# Mutating a minibinder against a Zf-HC2 domain-containing protein

The target is a Zf-HC2 domain-containing protein from Pseudomonadota.

Target sequence: MLSCKEVARLCSEEFERSLGLGEGTALRVHLMMCKGCTNYRIQLGTLRRAMQAYAQGKAGPDDDQAPKSER

Starting binder sequence: PPSPSKEDILEILKNAKKLMLEGGKEMLKDPKKFEKFRKAVVKEFAKSEREIKNAKSDDEARKILDKFLDRLAIEYKRIAN

Backbone model:
Amino acid sequence: MLSCKEVARLCSEEFERSLGLGEGTALRVHLMMCKGCTNYRIQLGTLRRAMQAYAQGKAGPDDDQAPKSER
Amino acid sequence: PPSPSKEDILEILKNAKKLMLEGGKEMLKDPKKFEKFRKAVVKEFAKSEREIKNAKSDDEARKILDKFLDRLAIEYKRIAN
């Protein structure tokens, strides 16, 4: 079975490239048995979408400094 | 992009079985739960191996692999509670 470190690496790489069928299958087998790694993969996807929106200016501040209060 | 051959998919199926038995033994602490899972893995592997060998295309073989993985994911969740 893949180690949790290898699973974390593949989950991260999945957003940058297509996994081969072998890599993807090994990942699927681990994720079906490990809820923690499955939750990690979901959290990575959420974070990546949030960071992509920020980089496009949709969620970032208007000024060069972050807001200090609610505004 | 190169598609995996039917022969590649058979090797991936064999590795998936190995990983499931190794992971199932580690994660299903109860020997009765592991025995139920082991029997399901062996049964579904034999069926899927035969179907892939008889597949008429590499794409059909890949779909059989996907079904194998989906079926055993369901079975694992059922057994693990």

All structures and binding outcomes here are computational predictions, and none has been measured.

## Design 1

The binder takes two mutations, E to P at position 22 in helix 1 and F to H at position 37 in helix 2. E22 hydrogen-bonds to the backbone of the target's M1, and F37 rests against the target's M32 and M33.

The pair is predicted to impair binding severely, and the starting sequence remains the working design. No reliable bound structure emerges. Proline may distort the helix while giving up the hydrogen bond, and histidine is a more polar neighbor for two methionines, so either could be responsible.

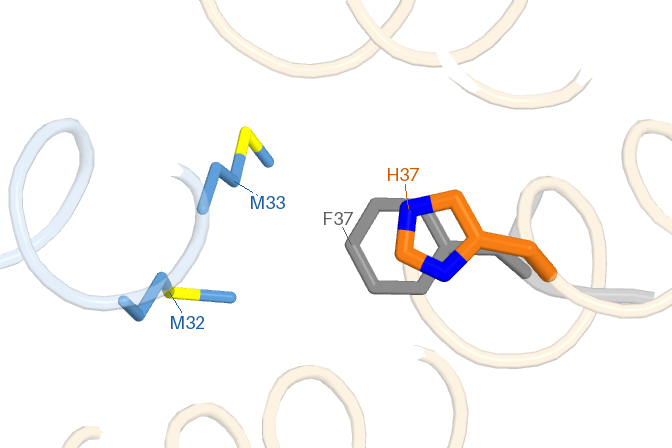
F to H at position 37, overlaid on the earlier design's pose near M32 and M33, with the old side chain gray, the new one orange and target residues blue. Each close-up shows one of several predicted models, with close polar atoms joined by dashes; only those that persist from model to model count as bonds in the text.

## Design 2

The mutation is M to Y at position 20 in helix 1, where the binder's methionine lies against the target's V29, M32 and M33.

This is expected to hurt binding and is dropped. The binder's placement becomes uncertain. A flexible methionine can mold itself to three nonpolar neighbors, whereas a rigid ring with a hydroxyl probably fits them less well.

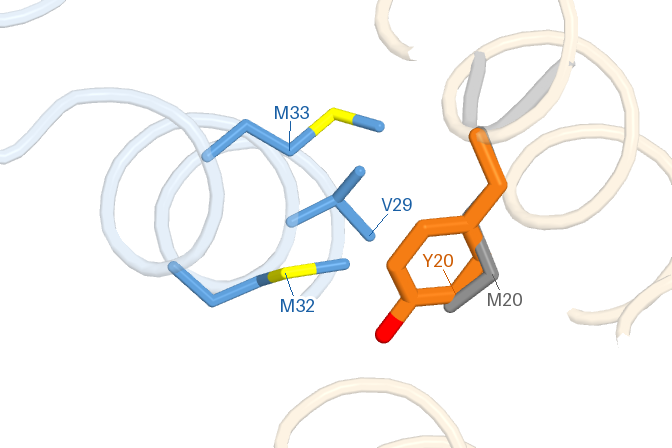
M to Y at position 20, with the target's V29, M32 and M33.

## Design 3

E to L at position 22 is paired with L to N at position 69 in helix 3. The binder's E22 makes the hydrogen bond to the target's M1 backbone, while L69 sits against the target's T25 and R28.

Together they are predicted to impair binding, so neither is kept. L22 only grazes M1, and N69 makes faint contact with T25, R28 and V29. Both the lost hydrogen bond and the looser packing are plausible causes.

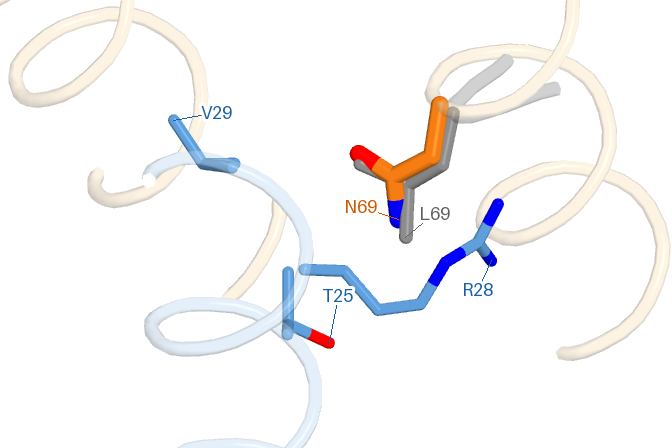
L to N at position 69, with the target's T25, R28 and V29.

## Design 4

In helix 3 comes L to N at position 72. The binder's leucine only brushes the target's M32.

The mutation is expected to hurt binding badly and is discarded. The complex cannot be modelled with confidence, and so light a contact does not explain so large a loss. Leucine may support the binder's own fold, a role that suits the polar, helix-disfavoring asparagine poorly.

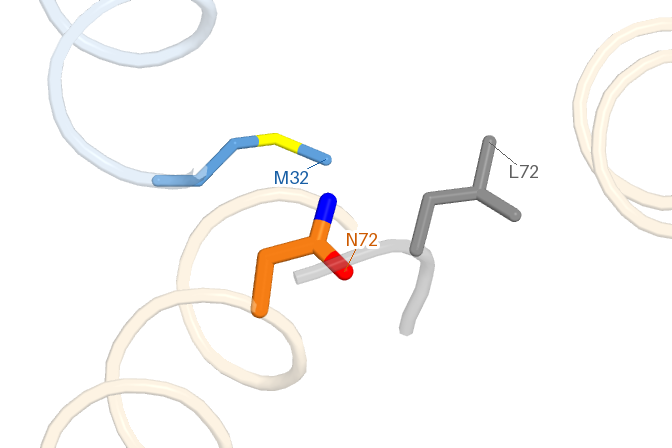
L to N at position 72, overlaid on the earlier design's pose beside the target's M32.

## Design 5

Helix 3 receives L to I at position 69 and Y to T at position 76. L69 meets the target's T25 and R28, and Y76 covers the target's M32 and M33.

The combination is predicted to impair binding greatly, and the working design stands. There is no dependable model of the new contacts. Both replacements branch near the backbone, which helices tend to disfavor, and threonine offers far less surface than tyrosine. Their effects cannot be separated here.

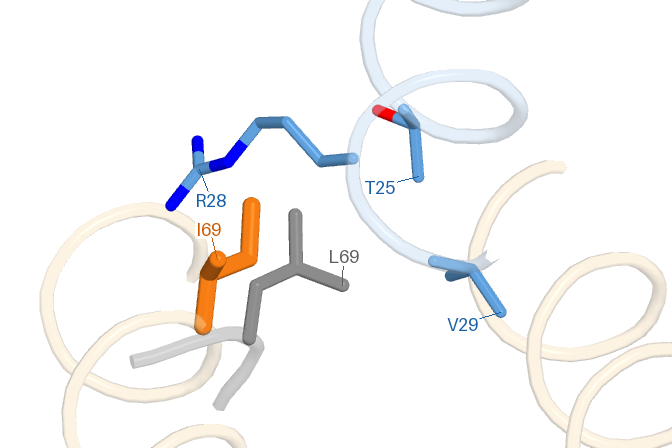
L to I at position 69, overlaid on the earlier design's pose with the target's T25, R28 and V29.

## Design 6

This design has only Y to H at position 76, replacing the binder's ring that lies on the target's M32 and M33.

Histidine is expected to hurt binding a great deal and is not retained. No convincing bound arrangement is found. Methionines pack well against aromatic faces, but histidine's smaller, more polar ring apparently cannot stand in for tyrosine's.

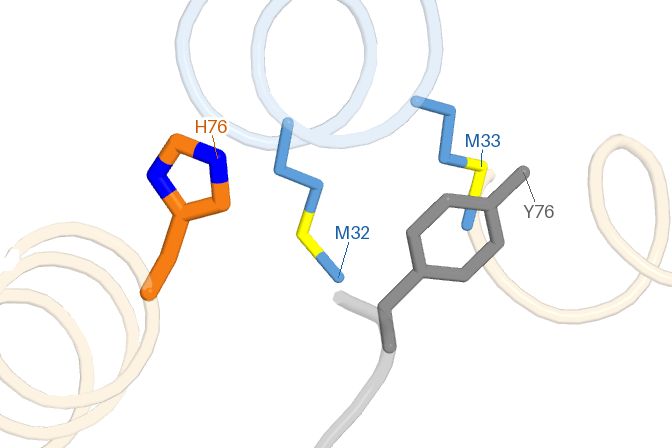
Y to H at position 76, overlaid on the earlier design's pose with the target's M32 and M33.

## Design 7

The mutation is G to Y at position 24 in helix 1. The binder's glycine has marginal contact with the target's M33.

It is predicted to impair binding sharply, so glycine stays. The model cannot settle on a position for the binder. Having no side chain may be what lets this part of the helix approach the target, in which case a ring would crowd the interface or the binder itself.

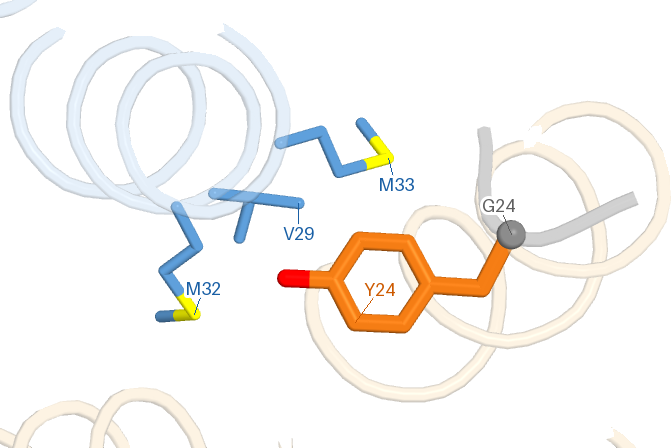
G to Y at position 24, with the target's V29, M32 and M33.

## Design 8

E to W at position 26 in helix 1 accompanies Y to I at position 76. The binder's E26 skims the target's M1, and Y76 lies across the target's M32 and M33.

The two are expected to hurt binding severely and are set aside. The resulting complex is too uncertain to interpret. Since replacing Y76 alone is already costly in design 6, its loss could account for this result, leaving the effect of tryptophan unknown.

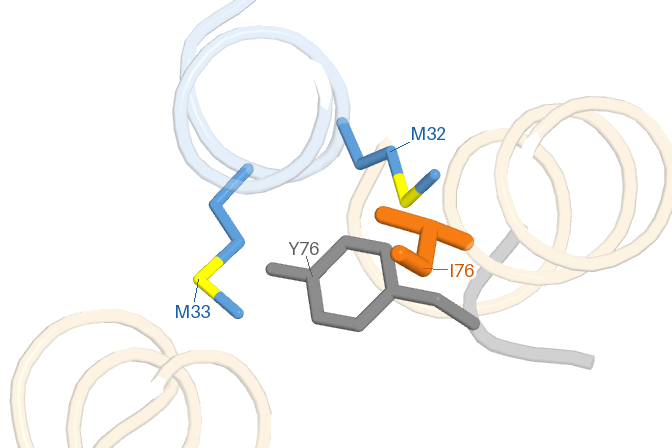
Y to I at position 76, with the target's M32 and M33.

## Design 9

Helix 1 takes N to D at position 15. The binder's asparagine has no consistent contact with the target.

Predicted binding is essentially unchanged, and the working design keeps N15. Aspartate also stays clear of the target, which probably explains why the added negative charge matters so little.

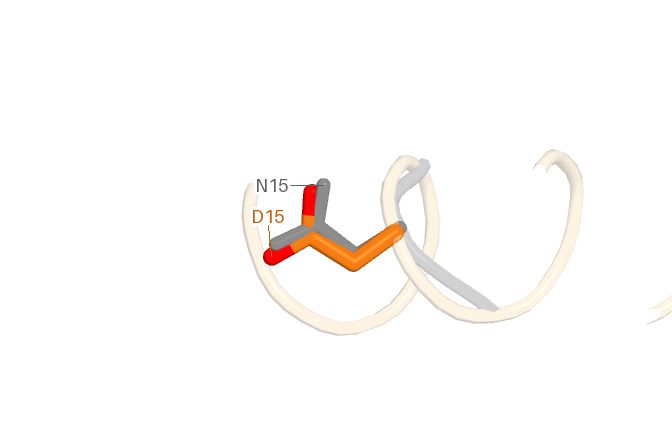
N to D at position 15, with no target residue near enough to be drawn.

## Design 10

The mutation is G to Y at position 23 in helix 1, where the binder's glycine lightly touches the target's M1 and M33.

This is predicted to impair binding and is not carried forward. Tyrosine does pack against the target's M1, H30 and M33, but the binder's R62 loses its contact with the target's L21. The rigid ring may shift the binder enough that a local gain costs it a contact elsewhere.

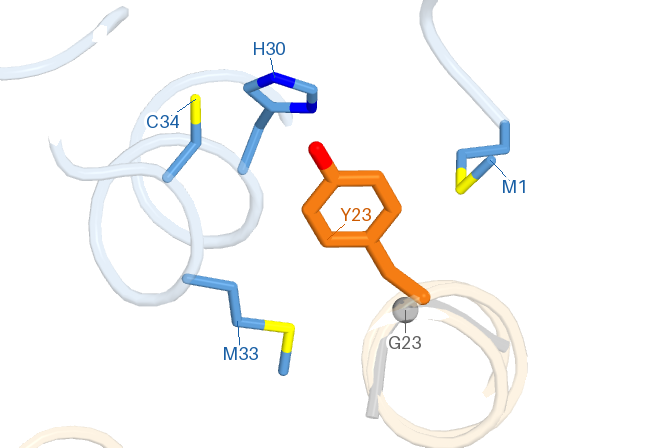
G to Y at position 23, with the target's M1, H30, M33 and C34.

## Design 11

G to S at position 23 is combined with D to E at position 70 in helix 3. The binder's G23 just reaches the target's M1 and M33, and D70 forms a salt bridge with the target's R28.

The pair is expected to hurt binding, and both are dropped. No trustworthy bound structure results. Serine puts a polar group beside two methionines, while glutamate keeps the charge but may carry it too far for a good salt bridge. Either could contribute.

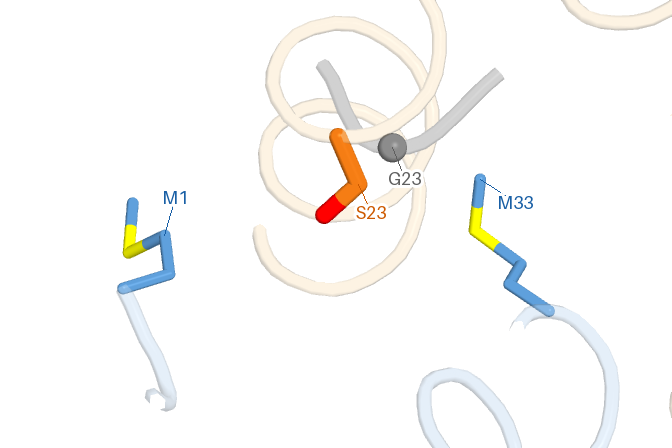
G to S at position 23, with the target's M1 and M33.

## Design 12

The mutations are L to D at position 19 in helix 1 and L to M at position 72 in helix 3. The binder's L19 rests against the target's M1 and A26, and L72 has only glancing contact with the target's M32.

Together they are predicted to improve binding greatly, and this becomes the working design. D19 gives up A26 but stays against M1 and gains a hydrogen bond to its backbone. M72 touches M32 as lightly as leucine does.

The new bond may help anchor the beginning of the target chain, while methionine preserves the nonpolar character that asparagine removes in design 4. Neither mutation is tested alone, so the gain belongs to the pair.

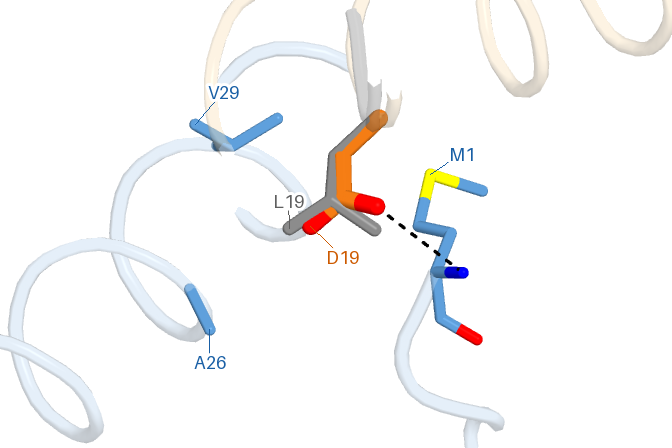
L to D at position 19, with the target's M1, A26 and V29.

## Design 13

On the new working design, M to L at position 20 joins Y to M at position 76. The binder's M20 contacts the target's V29, M32 and M33, and Y76 shares the latter two.

These mutations are expected to hurt binding heavily and are rejected. The binder has no well-defined placement. Both replacements are hydrophobic, which suggests that shape also matters on this patch, though the loss cannot be assigned to either one.

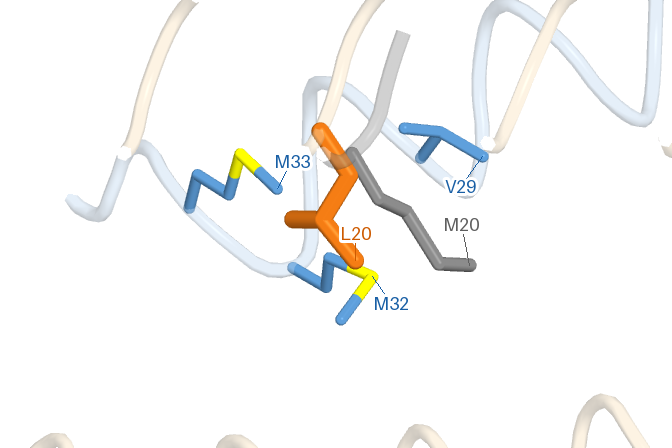
M to L at position 20, overlaid on the earlier design's pose with the target's V29, M32 and M33.

## Design 14

This design tries G to M at position 23, where the binder's glycine makes slight contact with the target's M1 and M33.

The mutation is expected to neither help nor hurt, so G23 remains. Methionine packs against the target's M1, H30 and M33, the same residues tyrosine reaches in design 10. Its flexibility may make it easier to accommodate, although the working design has changed between the two. The added contacts bring no predicted benefit.

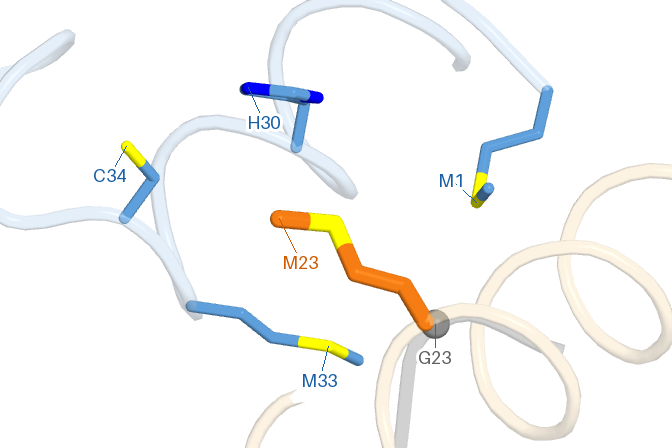
G to M at position 23, with the target's M1, H30, M33 and C34.

## Design 15

The single mutation is Y to L at position 76, the binder's helix 3 contact with the target's M32 and M33.

Leucine is predicted to impair binding severely and is not kept. The modelled complex is unreliable. Every design replacing Y76 with H, T, I, M or L fares much worse, and H and L do so alone. The methionine pair seems to need a broad aromatic face, though a role for tyrosine's hydroxyl is not excluded.

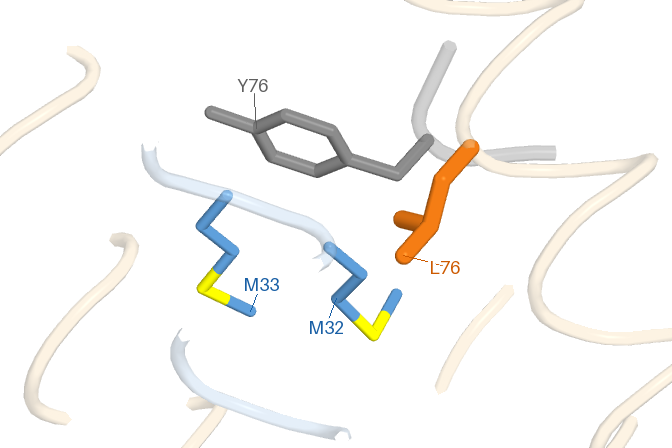
Y to L at position 76, overlaid on the earlier design's pose with the target's M32 and M33.

## Design 16

Helix 1 takes M to F at position 27. The binder's methionine lies against the target's M33.

Phenylalanine is predicted to improve binding and enters the working design. It keeps the M33 contact and extends to C34 in the adjoining target loop. A flat nonpolar ring probably suits these two sulfur-containing side chains and covers more of their surface.

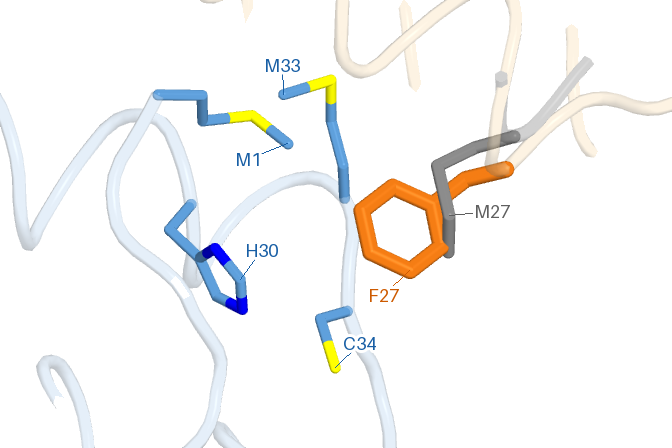
M to F at position 27, with the target's M1, H30, M33 and C34.

## The final design

Design 16 is the best overall, carrying D19, F27 and M72. Its interface is modelled with confidence, and it is predicted to bind much better than the starting design.

Final binder sequence: PPSPSKEDILEILKNAKKDMLEGGKEFLKDPKKFEKFRKAVVKEFAKSEREIKNAKSDDEARKILDKFLDRMAIEYKRIAN

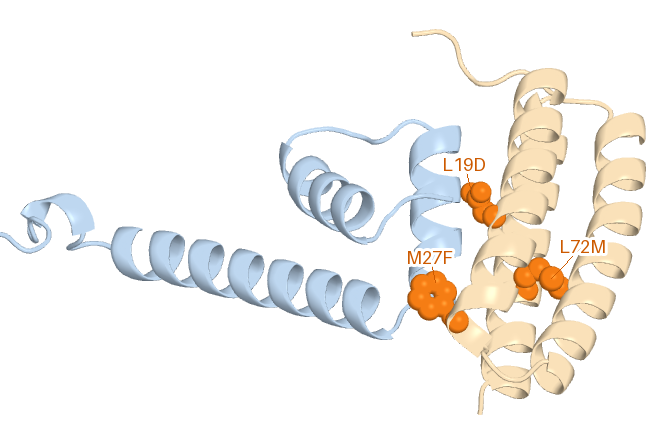
The whole final complex, with the target pale blue, the binder pale orange and side chains that differ from the start shown as orange spheres.

## What this target wants from a binder

The predictions favor closely fitted, largely nonpolar cover over the target's V29, M32, M33 and C34. The binder supplies a flexible M20 against V29 and M32, and aromatic rings from F37 on M32, Y76 on M32 and M33, and F27 on M33 and C34. The small A73 also meets M32.

Further along the target, L21, G22 and T25 are met by the binder's I12, with P4, R62 and L65 also on L21. L69 lies against T25 and R28. These mostly nonpolar contacts persist in the final model, though none is tested individually.

The modelled polar contacts call for acidic side chains. The binder's D66 and D70 form salt bridges with the target's R28, while D19 and E22 hydrogen-bond to the backbone of the target's M1. The support for D19 comes only in combination with M72.

The predictions argue against smaller or nonaromatic replacements for the binder's Y76, against tyrosine at positions 20, 23 and 24, and against asparagine at position 72, which seems to need a nonpolar side chain despite its slight target contact. Extra contacts alone are not enough, as position 23 shows. They appear to pay when the side chain fits without disturbing the rest of the interface.